Designing a minibinder against a DUF5063 domain-containing protein

This site on a DUF5063 domain-containing protein from Pseudomonadota mixes acidic side chains, arginines, aromatic rings and a stretch of exposed strand. A binder has to cover the nonpolar surfaces while finding partners for the charged and polar groups it takes out of water. All structures and binding effects described here are computed, not measured.

Target sequence: MAISQLDDFARVAQDFCDWAEAPARSVDEEVGIALRLVSQLYSHALNLPELFDEEEVPDTAHQDWFAIFKRFGALPFNYYGACFEPTDVADSLPGVGDVADDLADIWRDLRGGLALHQKGNRPAAAWAWRNSFHTHWGRHATSALYALHCWQSLHHQRGS

Starting minibinder, 83 residues: DDDDDDDRFRRRRGYHKFFYAKFTEIDGKLYLILRFYLRDPYSPSSERRLVLEKIVEIDPDGDFDYEEVLDDFKEEIHEFLDR

In silico complex, binder last:
Amino acid sequence: MAISQLDDFARVAQDFCDWAEAPARSVDEEVGIALRLVSQLYSHALNLPELFDEEEVPDTAHQDWFAIFKRFGALPFNYYGACFEPTDVADSLPGVGDVADDLADIWRDLRGGLALHQKGNRPAAAWAWRNSFHTHWGRHATSALYALHCWQSLHHQRGS
Amino acid sequence: DDDDDDDRFRRRRGYHKFFYAKFTEIDGKLYLILRFYLRDPYSPSSERRLVLEKIVEIDPDGDFDYEEVLDDFKEEIHEFLDR
């Protein structure tokens, strides 16, 4: 049911935002949580219903975004090699990704829809999340997952 | 001033961000060229627009900390986006 899937996404989005706003745990815990939550966000985003309402998400101050960005400096790495336009095979110049930036952008894109969902405007929340998933945070999610997976795989071979 | 400039700046916080770092040699000297682009997801052209650039000469005999240089440029990016 479309409302059930929307509310499932809202629960995962709330879990992610709660984690982002909480103090950092150990390095290994943070990587594991990031992998689990971003994976769940991506999977549930694929089931978001196509709903619409014109109500806009509340604005997020840059200083609030920057606080989340700094909080993710606790990850064991931030910079990674990125391909920003992977379906453009002529784009050969490697980009510089930043996992803290990825996670802070995801947080910002999710929190506005959470505010709409909490006040009962499910169509506006669904629109905000689904639209920004396709236009913005979905790329951040896949880029972060790839970088985090590669980091974890390298350090898993070393053991704990 | 201009309220339109403030609205455009807030829209730029939602723009797609592209950060590139490239080593290059010019006249026998080594440089790191840092470029930051924005793309308006709603623009018909959808082209990346260069908004910040920094060129750092690298002394091959001196200390060079790549991540420190990236951090410095990221601070400039954050200040730009905060305006």
């Amino acid at each position: 049911m479309a409302i059930s899937q929307l509310d499932d996404f809202a629960r995962v989005a709330q879990d992610f935002c709660d984690w982002a706003e909480a103090p950092a745990r150990s390095v290994d815990e943070e990587v594991g949580i990031a992998l689990r939550l971003v994976s769940q966000l991506y999977s549930h985003a694929l089931n978001l219903p196509e709903l619409f309402d014109e109500e806009e998400v509340p604005d997020t101050a840059h200083q609030d975004w920057f606080a989340i960005f700094k909080r993710f400096g606790a990850l064991p790495f931030n910079y990674y090699g990125a391909c920003f336009e992977p379906t453009d095979v002529a784009d050969s110049l490697p980009g510089v990704g930043d996992v803290a930036d990825d996670l802070a952008d995801i947080w910002r894109d999710l929190r506005g829809g959470l505010a709409l969902h909490q006040k009962g405007n499910r169509p506006a929340a669904a629109w905000a999340w689904r639209n920004s998933f396709h236009t913005h945070w979905g790329r951040h999610a896949t880029s972060a997952l790839y970088a985090l997976h590669c980091w974890q795989s390298l350090h898993h071979q070393r053991g704990s | 001033d201009d309220d339109d400039d403030d609205d455009r700046f807030r829209r730029r916080r939602g723009y797609h961000k592209f950060f590139y770092a490239k080593f290059t040699e010019i006249d026998g000297k080594l440089y790191l060229i840092l470029r930051f682009y924005l793309r308006d997801p709603y623009s018909p052209s959808s082209e990346r627009r260069l908004v910040l650039e920094k060129i750092v000469e690298i002394d091959p005999d001196g200390d060079f900390d790549y991540e420190e240089v990236l951090d410095d440029f990221k601070e400039e990016i954050h200040e730009f986006l905060d305006r």

The binder meets the target mainly through its first strand and second helix. Each design is built from and compared with the reference, the best sequence so far, which is initially the starting one. Swaps always refer to binder residues.

Lys17→Tyr/Ala21→Val is a large predicted loss for binding. In the reference, Lys17 forms salt bridges with target Asp101 and Asp105, while Ala21 only grazes target Val96. The variant cannot be placed reliably. Losing the charge pairs is a plausible cause, but the swaps are not separated, and neither is kept.

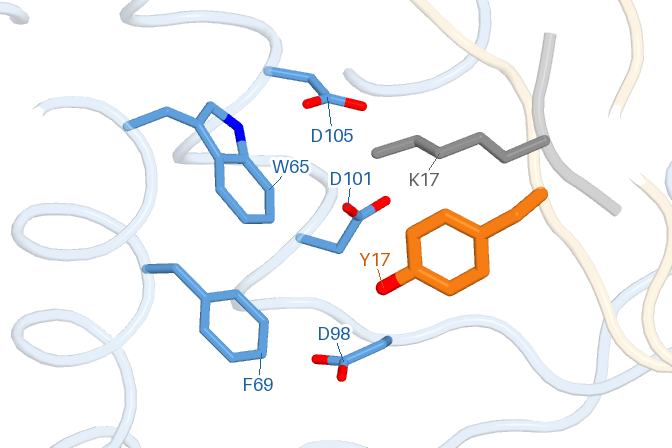
Lys17→Tyr, with the old side chain in gray, the new one in orange and target residues, including Asp101 and Asp105, in blue. Only one of the repeated predictions is pictured each time, with dashes for its possible hydrogen bonds; some don't hold up in repeat predictions, and the text doesn't count them.

The Arg13→Asp/Arg48→Glu design is modelled as much the weaker binder and is dropped. Arg13 has a backbone hydrogen bond to target Arg108, and Arg48 pairs with target Asp91. No dependable pose emerges afterward, though two charge reversals could well be repelled by this acid-rich surface.

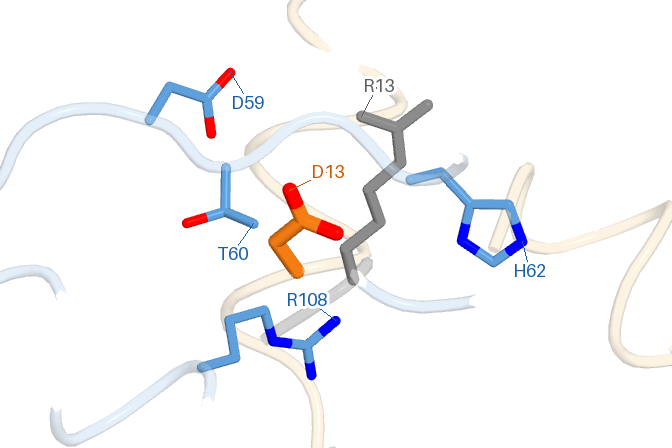
Arg13→Asp, laid onto the reference pose, near target Asp59 and Arg108.

Arg13→Leu/Leu81→Tyr is expected to bind more weakly than the reference, which stays. Leu13 loses the backbone hydrogen bond to target Arg108, and Tyr81 merely brushes target His62 from a previously uninvolved position. Binder Lys17 gains a backbone hydrogen bond to target Arg139, but binder Asp71 stops resting on target Tyr79. The new side chains seem to offer little in return.

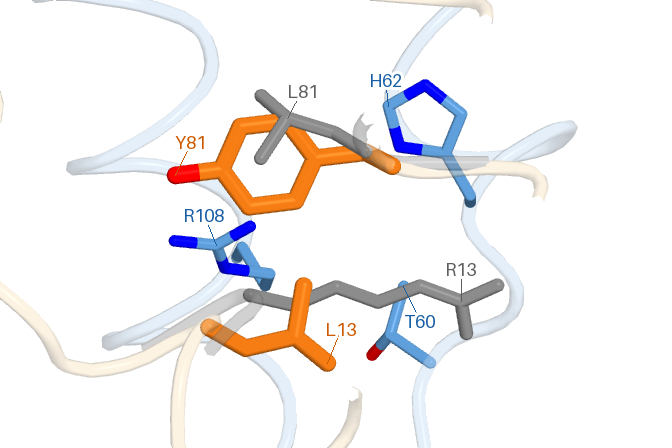
Arg13→Leu/Leu81→Tyr with target Thr60, His62 and Arg108.

The short version for Phe19→Gln/Glu67→His is worse predicted binding, so it is set aside. Gln19 keeps the main-chain hydrogen bond with target Val96 but loses the ring's packing against it, while His67, like the glutamate, lies against target Tyr79. Nearby, new backbone hydrogen bonds appear, but binder Asp71 and Lys74 lose their packing on that tyrosine. Reduced nonpolar contact may explain the result.

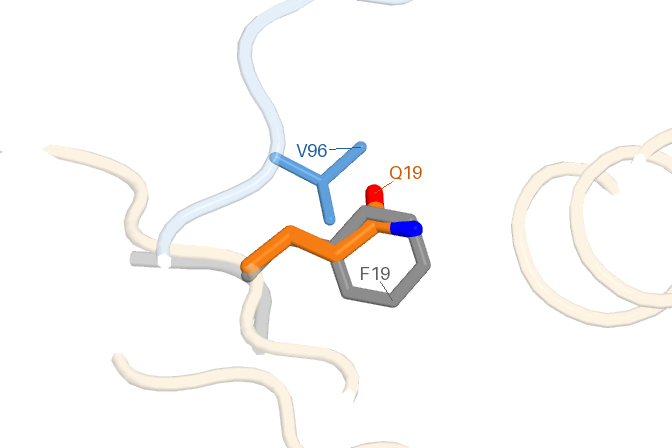
Phe19→Gln beside target Val96.

His16→Leu/His78→Gln greatly hurts computed binding and is discarded. His16 hydrogen-bonds to the backbone of target Thr135, and His78 nestles against target Trp65, Phe66 and Phe69. A leucine side chain cannot make that bond, and glutamine has no ring to offer the aromatic cluster. Either could matter, and the variant's pose is too uncertain to tell.

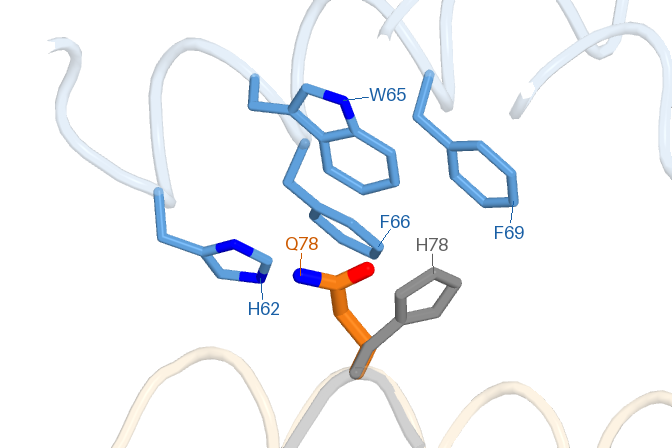
His78→Gln, laid onto the reference pose, with target Trp65, Phe66 and Phe69.

Tyr20→Arg/Arg39→Lys amounts to a large loss in predicted binding, leaving the reference unchanged. Tyr20 covers target Phe84, Leu93, Pro94 and Gly95. Arg20 retains only Leu93 among these, although it pairs with target Asp91. Lys39 preserves the arginine's charge but loses its salt bridge to target Glu85, perhaps through shorter reach. The new charge pair apparently cannot repay these losses.

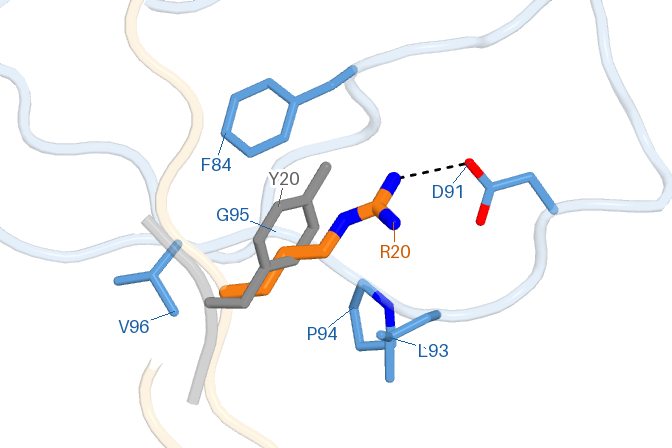
Tyr20→Arg with target Phe84, Asp91, Leu93 and Pro94.

Built from the same reference, Asp40→Pro/His78→Phe is the weaker binder in the model and is not retained. Position 40 makes no lasting target contact in either form, and Phe78 meets the same aromatic cluster as histidine. Binder His16 and Tyr42 even gain packing, so the contacts do not explain the decline.

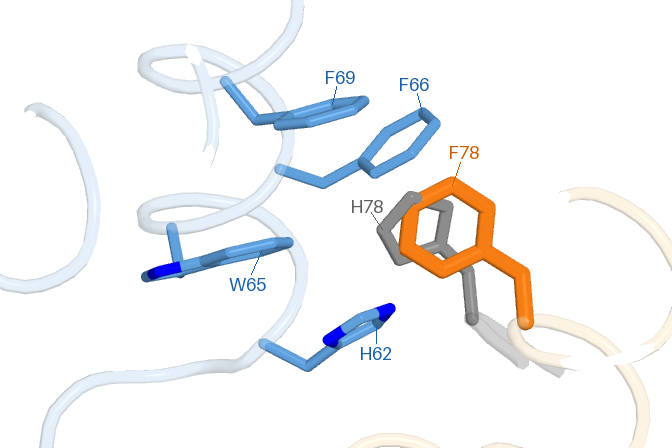
His78→Phe with target His62, Trp65, Phe66 and Phe69.

His16→Gln/Glu67→Val is predicted to be a stronger binder and becomes the reference. Gln16 preserves the hydrogen bond to the backbone of target Thr135, and Val67 takes over the contact with target Tyr79. Binder Pro41 now also meets Thr135, while binder Asp71 loses some contact with Tyr79. A nonpolar valine may suit the tyrosine ring better than a carboxylate, though neither swap is tested alone.

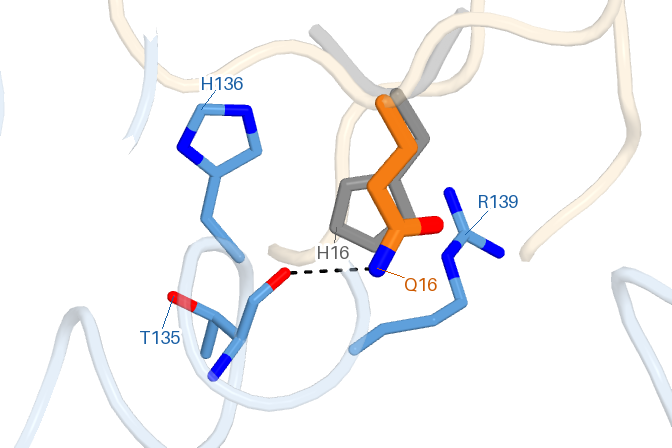
His16→Gln with target Thr135, His136 and Arg139.

For Lys17→Tyr/Arg39→Leu, the prediction is far worse binding, and the pair is dropped. The swaps remove the charges that pair with target Asp101 and Asp105 at position 17 and with target Glu85 at position 39. No trustworthy pose results, consistent with these acids needing positive partners.

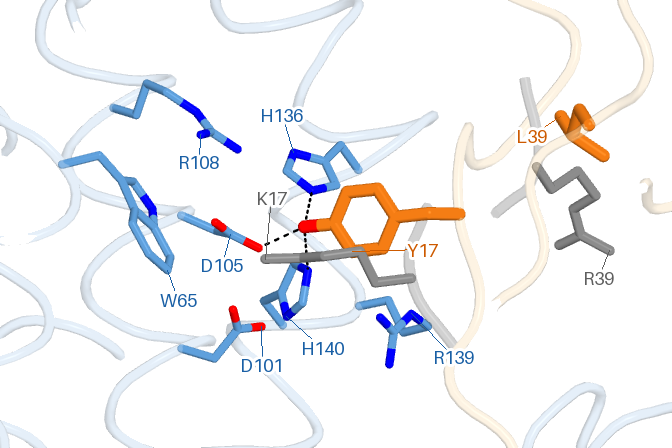
Lys17→Tyr/Arg39→Leu with target residues including Asp101, Asp105 and Arg139.

Tyr42→Trp/Asp82→Gln is roughly neutral for computed binding and is not adopted. Tyr42 hydrogen-bonds to target Asn131 and lies against it and Thr135, whereas Trp42 only skims Asn131. Gln82 rests on target His62 as the aspartate does, and binder Lys22 gains contact with target Pro94. The swapped positions appear tolerant, unless opposing effects cancel.

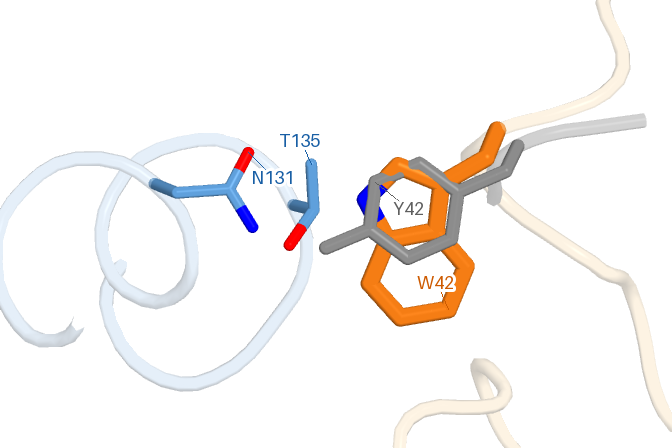
Tyr42→Trp beside target Asn131 and Thr135.

Lys17→Tyr/Tyr42→Trp is a large modelled loss for binding, and the reference stands. Tyr17 hydrogen-bonds to target Asp101 and Asp105 and packs against them and His140, but the salt bridges are gone. Trp42 keeps the packing on target Asn131 and Thr135 without the hydrogen bond. Because Trp42 is tolerated in the previous design and every Tyr17 design fares badly, position 17 is the likelier cause. Neutral hydrogen bonds seem a poor substitute for a positive charge between two carboxylates.

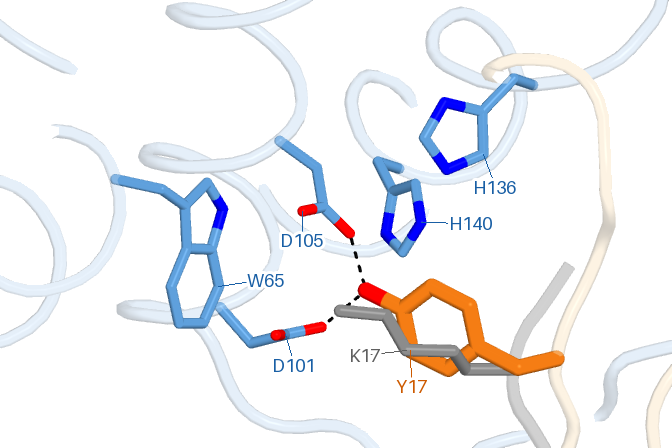
Lys17→Tyr with target Asp101, Asp105, His136 and His140.

The Tyr20→Ser/Arg39→Leu design is predicted to be the weaker binder by far and is discarded. The small Ser20 hardly reaches the target patch that tyrosine covers, and Leu39 gives up the salt bridge with target Glu85. Binder Tyr37 and Arg48 pick up contact with target Phe84, apparently without making up the difference.

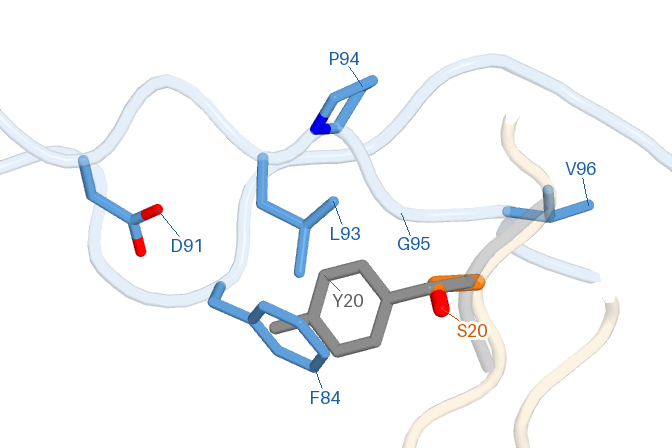
Tyr20→Ser with target Phe84, Leu93, Pro94 and Gly95.

Arg13→Tyr/Gln16→Met is computed to bind more weakly than the reference and is not kept. Position 13 makes only glancing contacts, with target Asp59 before and target Arg108, Asp109 and His136 after. Met16 lies against target Arg139 but lacks the hydrogen bond to target Thr135. Together with the Leu16 design, this suggests that position 16 prefers a polar side chain.

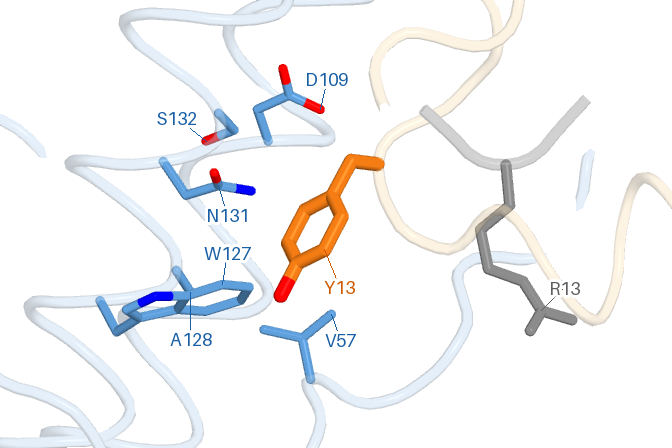
Arg13→Tyr, with the old binder laid onto the new pose, and target residues including Val57, Asp109 and Trp127.

In short, Lys22→Glu/Asp40→Pro gives better predicted binding and becomes the reference. Position 22 still only brushes target Leu93, and position 40 remains without a steady partner. Elsewhere, binder Phe9 settles against target Ala61, His62 and Trp65, and binder Lys17 no longer sits near the like charge of target Arg108. The effect may be indirect. Proline could stiffen its loop, but it also appears in the unfavorable Phe78 design, so it cannot take the credit alone.

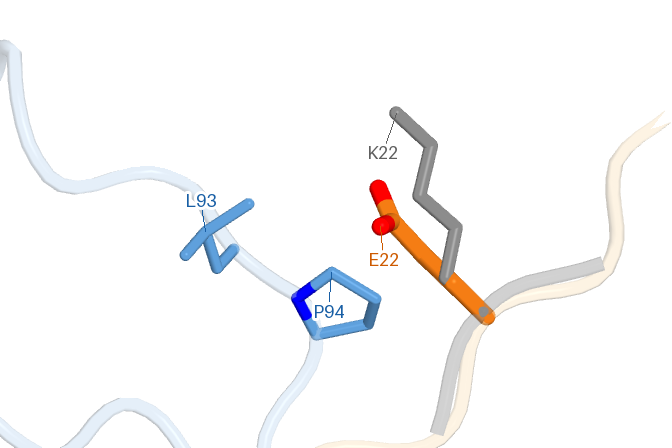
Lys22→Glu near target Leu93 and Pro94.

Phe18→Gln/Phe19→Met helps modelled binding and is carried forward. Phe18 lies against target Phe84, Glu85 and Arg139, whereas Gln18 keeps the Phe84 contact and hydrogen-bonds to Glu85. Met19 preserves both the main-chain bond and the packing with target Val96, and also reaches target Tyr79. Binder Gln16 and Lys17 lose some contact with Arg139. An amide may suit the acidic neighbor of position 18, while methionine, unlike the earlier Gln19, keeps position 19 nonpolar. Their separate contributions are unknown.

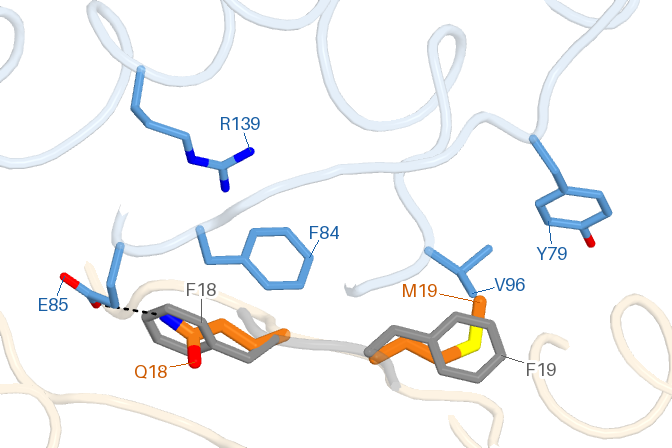
Phe18→Gln/Phe19→Met with target Tyr79, Phe84, Glu85 and Val96.

The best design overall carries His16→Gln/Phe18→Gln/Phe19→Met/Lys22→Glu/Asp40→Pro/Glu67→Val. It is predicted to bind far better than the starting sequence, with a confidently modelled interface.

Final sequence: DDDDDDDRFRRRRGYQKQMYAEFTEIDGKLYLILRFYLRPPYSPSSERRLVLEKIVEIDPDGDFDYVEVLDDFKEEIHEFLDR

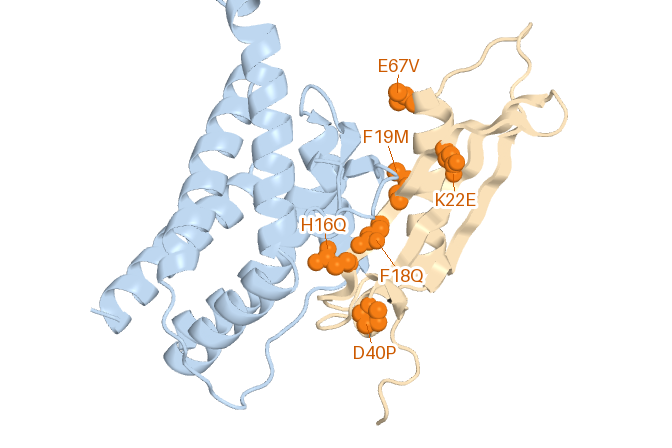
The final complex, with the target in pale blue, the binder in pale orange and side chains that differ from the start as orange spheres.

The predictions favor a binder whose first strand matches the target's changing chemistry residue by residue. Position 16 suits a hydrogen-bond donor for target Thr135, position 17 a positive charge for target Asp101 and Asp105, and position 18 accepts an amide beside target Glu85. Position 19 suits a nonpolar side chain over target Val96, and position 20 an aromatic ring across target Phe84, Leu93 and Pro94. Beyond that strand, the favored design keeps binder Arg39 paired with target Glu85. Its second helix sets Val67 and Leu70 on target Tyr79, Lys74 beside target Asp98, and His78 against the target's aromatic cluster.

The predictions argue against neutralizing binder Lys17, replacing Tyr20, Arg39 or His78, making position 16 nonpolar, or turning Arg13 and Arg48 acidic together. Because every design changes two residues, these preferences for single positions remain inferences.